User: The target is a rodent phospholipase A2, with this sequence: MLLLLLLLLLLGPGPRLNEATRRSHVYKRGLLELAGTLDCVGPRSPVAYMNYGCYCGLGGHGDPRDAIDWCCHHHDCCYSRAQETGCSPKLDRYAWKCIDHRIQCGPAENKCQELLCKCDEELAYCLAGTEYHLKYLFYPSVLCEKDSPKCH

The starting minibinder is: DKELMLASMFEHKRFIQEMIEELEEELEENANGDDDDDDDDDNEAIRKFLQMLRQHLQLIEQLIAALQQ

Predicted complex (target, then binder):
């Protein structure tokens, strides 16, 4: 009974659930673009990914649980590469538009804006091709292994 | 599994509450500032995100209550 209500509420017939990925005590305006870009493409609200698997939400560790979790791992890697060039993925804002459920990045004033919008765009399209597995919602981090796949 | 899931949900609830508080502070700061041109677009995005977070928080609270019975 209660699990069925959970399924109806989280996976419900409505097309719009929205949320942003959490950061370790650094939450700033950059998360608005992440949430917006995910909402633009769909198919589900960004909130569906805020605590999913080992990598969606807080960056994490371990083997990604499924395709969604791999999308989030790749996105974490994308942000890490941007950070290595001096960008602040959770703080830096960028301009973008939603046109017919597609992301149009820009105009960019600097390389960071371009890189971060691209990271979020790639995540949005990655997630759009996935199947959602409710068993990975609210997945306990202690069940995630210590080692992580390398970024590329 | 139930205890681990509840722990994960409580951490997530705290995270969502903190985001709501920060975004509400952002809206209040923008209302007091004199940057109306840019603030209107930013504030609209913040309000949409806040609506999503508040609905999500209600869902989290309902699920926690159901699991604790």
């Amino acid at each position: 009974m209660l699990l069925l209500l959970l399924l109806l509420l989280l996976l419900g017939p409505g097309p719009r659930l929205n949320e942003a990925t959490r950061r370790s005590h650094v939450y700033k305006r950059g998360l608005l673009e992440l949430a917006g870009t995910l909402d633009c493409v769909g198919p589900r609200s960004p909130v569906a990914y805020m605590n999913y698997g080992c990598y969606c939400g807080l960056g994490g560790h371990g083997d990604p649980r499924d395709a969604i979790d791999w999308c989030c791992h790749h996105h974490d890697c994308c942000y890490s590469r941007a950070q290595e060039t001096g960008c602040s993925p959770k703080l830096d804002r960028y301009a973008w538009k939603c046109i017919d459920h597609r992301i149009q990045c820009g105009p960019a004033e600097n390389k960071c804006q371009e890189l971060l919008c691209k990271c979020d765009e790639e995540l949005a399209y990655c997630l759009a091709g996935t199947e959602y597995h409710l068993k990975y919602l609210f997945y306990p981090s202690v069940l995630c292994e210590k080692d992580s796949p390398k970024c590329h | 599994d139930k205890e681990l899931m509840l722990a994960s949900m409580f951490e997530h609830k705290r995270f969502i509450q903190e985001m709501i508080e920060e975004l509400e502070e952002e809206l209040e700061e923008n209302a007091n500032g004199d940057d109306d041109d840019d603030d209107d677009d930013d504030n609209e995005a913040i309000r949409k995100f806040l609506q999503m977070l508040r609905q999500h928080l209600q869902l989290i609270e309902q699920l926690i209550a159901a699991l604790q019975q």

Where does it sit?

Model: Its two helices lie across target helices bearing Leu32, Val47 and Met50, and loops bearing Asn51, Arg93 and Phe138. All structures here, and all gains, losses and ties, are computed rather than measured.

User: Is binding preserved, improved or reduced with glycine in place of Ser8?

Model: Predicted binding is reduced. Ser8, in the first helix, hydrogen-bonds to target Asn51 and the backbone of target Phe138. Glycine lacks the hydroxyl and may loosen the helix, though the variant gives no reliable pose to inspect.

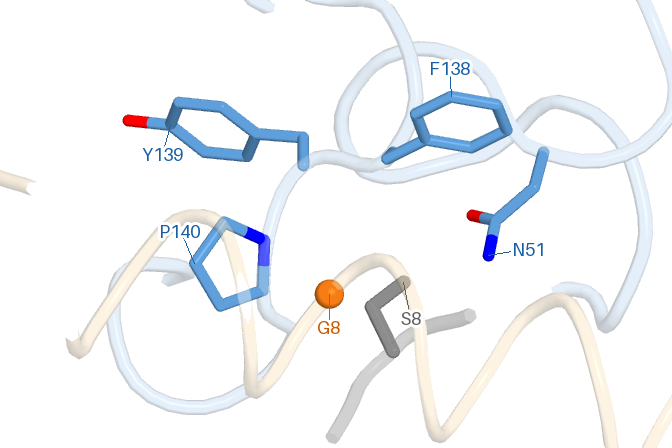
Glycine in place of Ser8 near target Asn51 and Phe138, with the old side chain gray, the new residue orange and the target's residues blue. Dashes in these pictures mark polar contacts in a single prediction; some don't hold up in repeat predictions, and the text doesn't count them.

User: How does isoleucine in place of His12 affect affinity?

Model: Predicted affinity decreases. His12 rests against target Met50, Asn51 and Phe138. Branched isoleucine may fit that spot poorly, but its placement is uncertain.

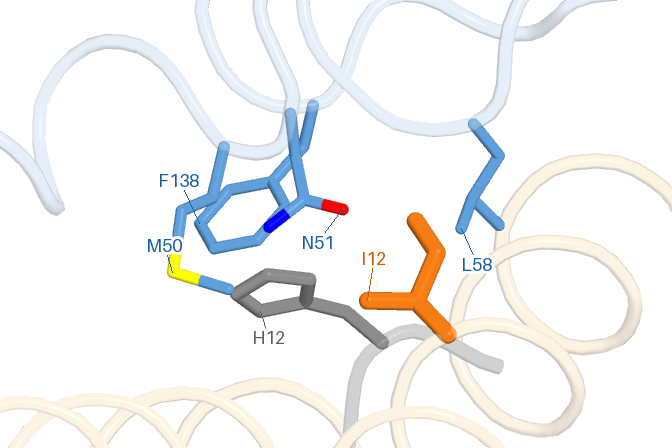
Isoleucine in place of His12, near target Met50, Asn51 and Phe138.

User: What is expected from arginine in place of Asp42?

Model: Probably improved binding, making this the working design. In the second helix, Asp42 pairs with target Arg93. Arginine instead forms a salt bridge with target Glu33 and lies against Leu32 and Arg93 as the pose shifts. These gains apparently outweigh the neighbouring positive charge and a lost contact between binder Phe15 and target Tyr27.

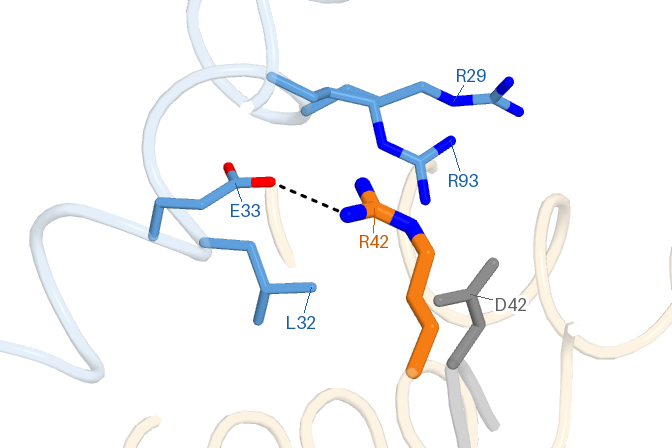
Arginine in place of Asp42, near target Leu32, Glu33 and Arg93.

User: Is phenylalanine in place of Leu59 an improvement?

Model: Yes, a predicted improvement, and it is kept. Leu59 has no lasting contact in the working design, whereas the larger ring reaches target Phe138, suggesting useful aromatic packing.

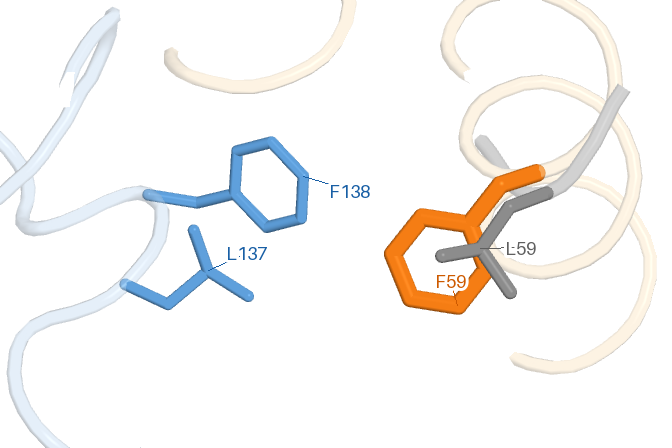
Phenylalanine in place of Leu59, near target Leu137 and Phe138.

User: Is it a downgrade to put glutamate in place of Met19, aspartate in place of Arg42 and valine in place of Phe49?

Model: Yes, a large predicted downgrade. Position 19 loses target Leu31 and Met50, and the smaller valine loses target Ala35. Asp42 pairs with target Arg29 and Arg93 but gives up Glu33 and Leu32, and the pose moves. Lost hydrophobic packing is a plausible cause, though no single mutation can be blamed.

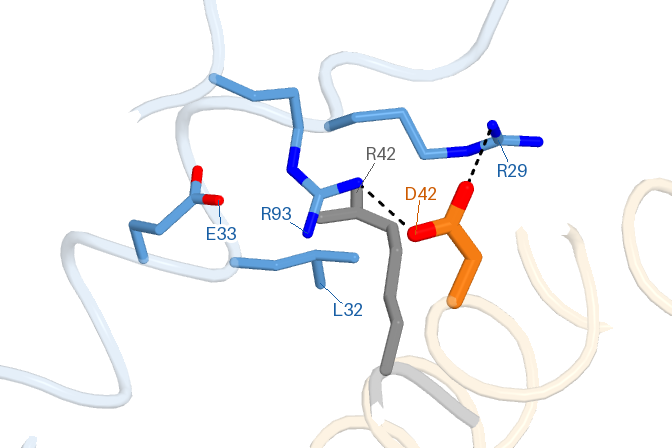
Aspartate in place of Arg42, near target Arg29, Glu33 and Arg93.

User: Is binding preserved, improved or reduced with glutamate in place of Phe15, leucine in place of Met19 and glutamate in place of Gln55?

Model: Predicted binding is preserved, so the working design stands. Positions 15 and 19 both lose target Met50 while keeping Leu58 and Leu31 respectively, and position 55 stays unengaged. Binder His56 gains target Phe138, perhaps compensating.

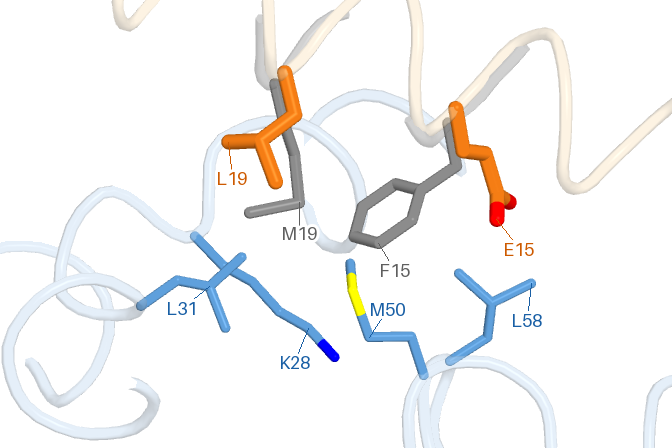
Glutamate in place of Phe15 and leucine in place of Met19, near target Leu31, Met50 and Leu58.

User: Evaluate alanine in place of His12, glutamate in place of Phe15 and glutamine in place of Met52.

Model: Computed affinity increases, and all three carry forward. Ala12 and Glu15 let go of target Met50, but Glu15 hydrogen-bonds to target Asn51, which loses its bond to binder Ser8. Gln52 still touches target Pro46 and adds a hydrogen bond to Asp39, whose carboxylate should suit an amide better than methionine. The new polar pairings may explain the gain, but the mutations' shares cannot be separated.

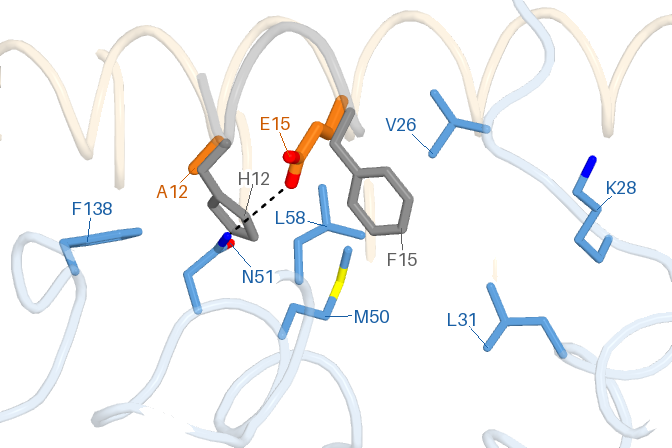
Glutamate in place of Phe15 and alanine in place of His12, near target Met50, Asn51 and Leu58.

User: What should arginine in place of Met5 do?

Model: Binding is expected to be unchanged, so Met5 stays. Arginine trades packing against target Phe138 for hydrogen bonds to the target backbone at Lys135 and Leu137, seemingly an even exchange.

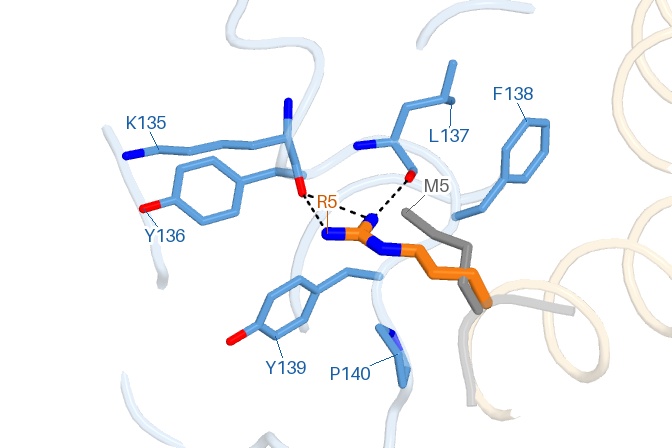
Arginine in place of Met5, near target Lys135, Leu137 and Phe138.

User: Does the design improve with leucine in place of Ala12, threonine in place of Glu15 and tryptophan in place of Glu18?

Model: No, the prediction is a long step backward. The shorter Thr15 loses target Asn51 and Leu58, Trp18 leaves target Val26 and only grazes Ser24, and binder Arg42 loses a hydrogen bond to the backbone of target Arg29. Together these seem to outweigh Leu12 reaching target Met50 and binder Phe59 regaining a lapsed contact with target Phe138.

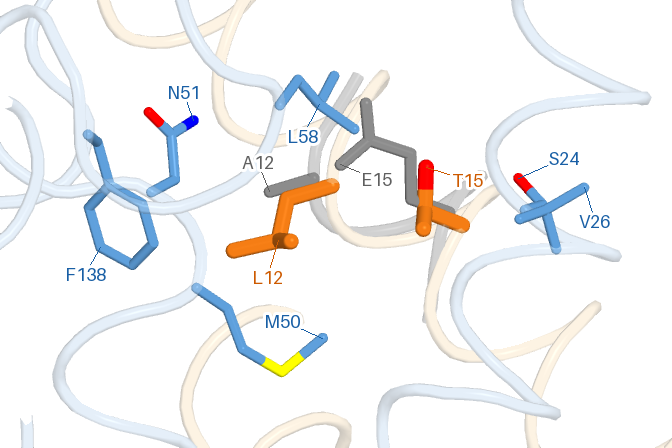
Leucine in place of Ala12 and threonine in place of Glu15, near target Met50, Asn51 and Leu58.

User: Is proline in place of Asp35 a downgrade?

Model: No, it is modelled as a lateral move and is not kept. This position lies in the loop between the binder's helices, where neither residue engages the target.

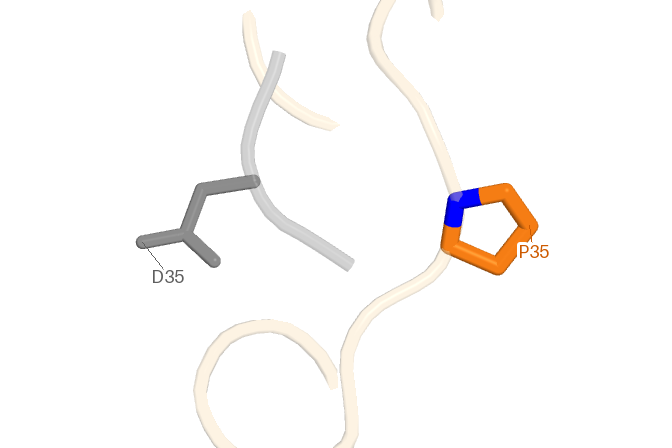
Proline in place of Asp35, with the old binder overlaid on the new pose and no target residue close enough to draw.

User: What happens to binding with proline in place of Asp34?

Model: It is predicted to be preserved, and Asp34 stays. This loop position also lacks a stable partner before and after, which probably explains the tolerance.

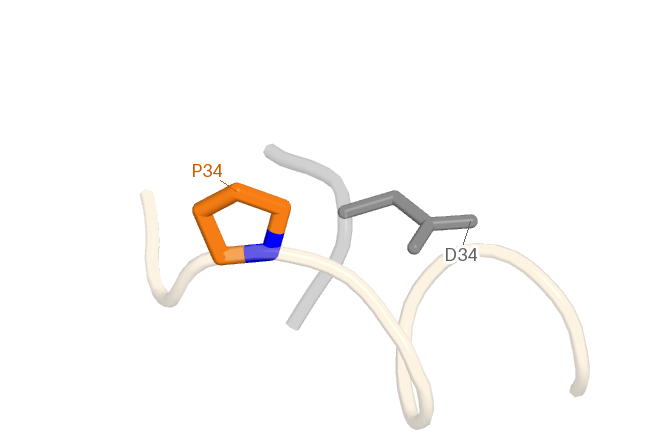
Proline in place of Asp34, with no target residue close enough to draw.

User: How does aspartate in place of Glu22 affect affinity?

Model: There is no discernible predicted effect, so Glu22 remains. The shorter acid loses hydrogen bonds to target His25 and the Tyr27 backbone, and rests against target His25 and Lys28. The contacts do not explain why this costs so little.

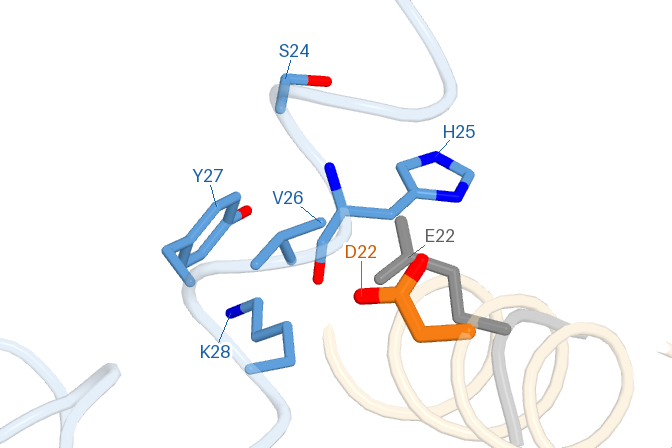
Aspartate in place of Glu22, near target His25, Tyr27 and Lys28.

User: What is expected from valine in place of Ile16?

Model: Probably unchanged binding, and Ile16 is retained. Both branched side chains touch target Met50, so the extra carbon seems dispensable.

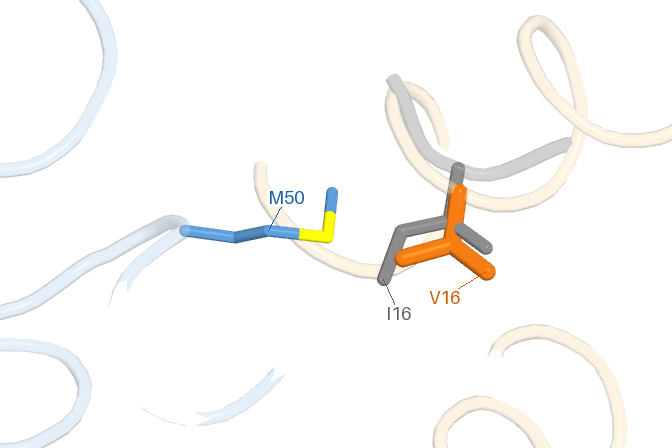
Valine in place of Ile16, beside target Met50.

User: Is it an improvement to put proline in place of Asp34, glutamate in place of Asp41 and leucine in place of Ile46?

Model: No, this round is predicted to be on par, and nothing is adopted. Positions 34 and 41 have no lasting target contact, and leucine covers target Leu32 as isoleucine does.

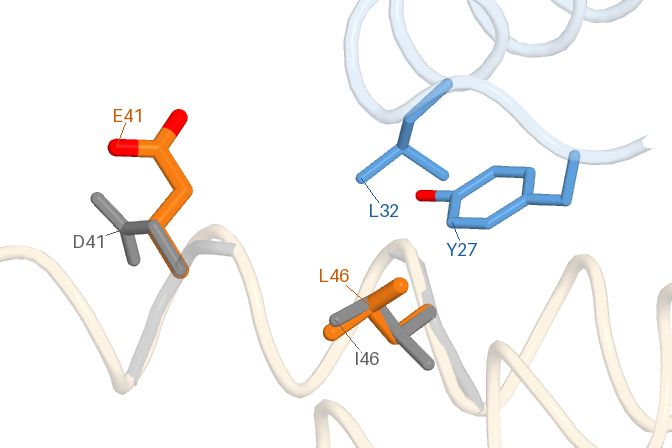
Leucine in place of Ile46 and glutamate in place of Asp41, with target Tyr27 and Leu32.

User: Is it a downgrade to put glutamine in place of both Glu15 and Glu22, and arginine in place of Glu26?

Model: Yes, a severe predicted downgrade. The three glutamates' hydrogen bonds to target Asn51, His25 and Tyr27 disappear, and Arg26 sits near target Lys28, which may repel it. The pose shifts, and binder Arg42 loses its bond to the target backbone. Stripping this helix's acids seems costly, though their individual importance is unresolved.

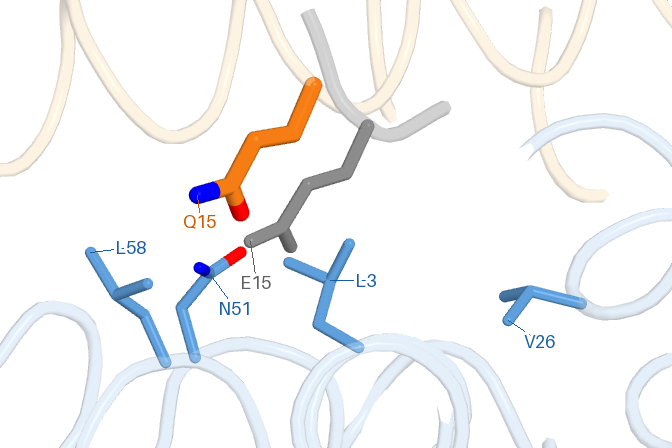
Glutamine in place of Glu15, with target Leu3, Asn51 and Leu58.

User: Is binding preserved, improved or reduced with tryptophan in place of Arg42?

Model: Modelled binding is reduced. Tryptophan still touches target Leu32 and Arg93 but loses the Glu33 salt bridge and the Arg29 backbone bond, while binder Ala45 slips off target Leu32. Bulk alone appears insufficient here.

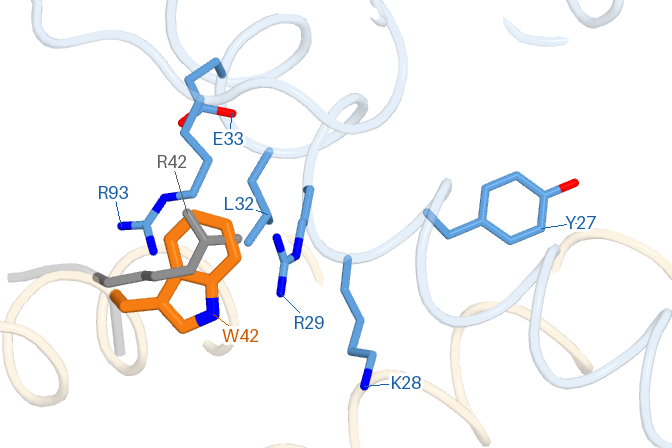
Tryptophan in place of Arg42, near target Arg29, Leu32, Glu33 and Arg93.

User: Which design is best overall?

Model: The one carrying Ala12, Glu15, Arg42, Gln52 and Phe59. It is predicted to bind far better than the start, with a confidently modelled interface: DKELMLASMFEAKREIQEMIEELEEELEENANGDDDDDDDDRNEAIRKFLQQLRQHLQFIEQLIAALQQ

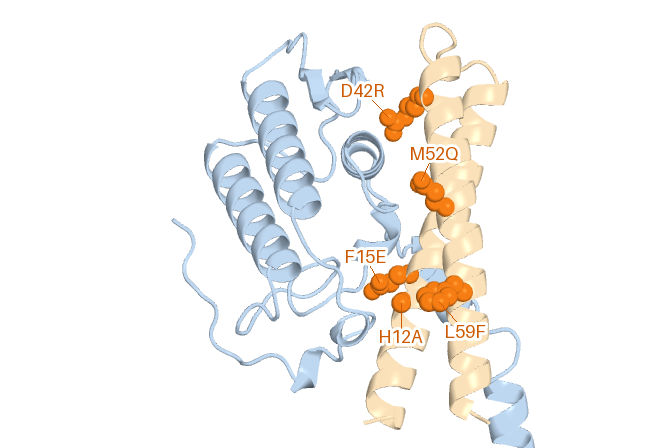
The final complex, with the target pale blue, the binder pale orange and the side chains that differ from the start as orange spheres.

User: What does this target want from a binder?

Model: The predictions favor serine at binder position 8, bonding to the backbone of target Phe138, and arginine at 42, pairing with target Glu33. They prefer phenylalanine to leucine at 59, although its contact does not persist in the final model. As a group, they favor a small residue at 12, glutamate at 15 facing target Asn51, and glutamine at 52 facing target Asp39.

Rounds with several mutations also suggest keeping hydrophobic side chains at 19 and 49 against target Leu31, Leu32 and Met50, and acids at 22 and 26 beside the target's His25 to Lys28 stretch. Binder positions 34 and 35 appear tolerant. The predictions argue against glycine at 8, isoleucine at 12, aspartate or tryptophan at 42, and removing the acids at 15, 22 and 26 together.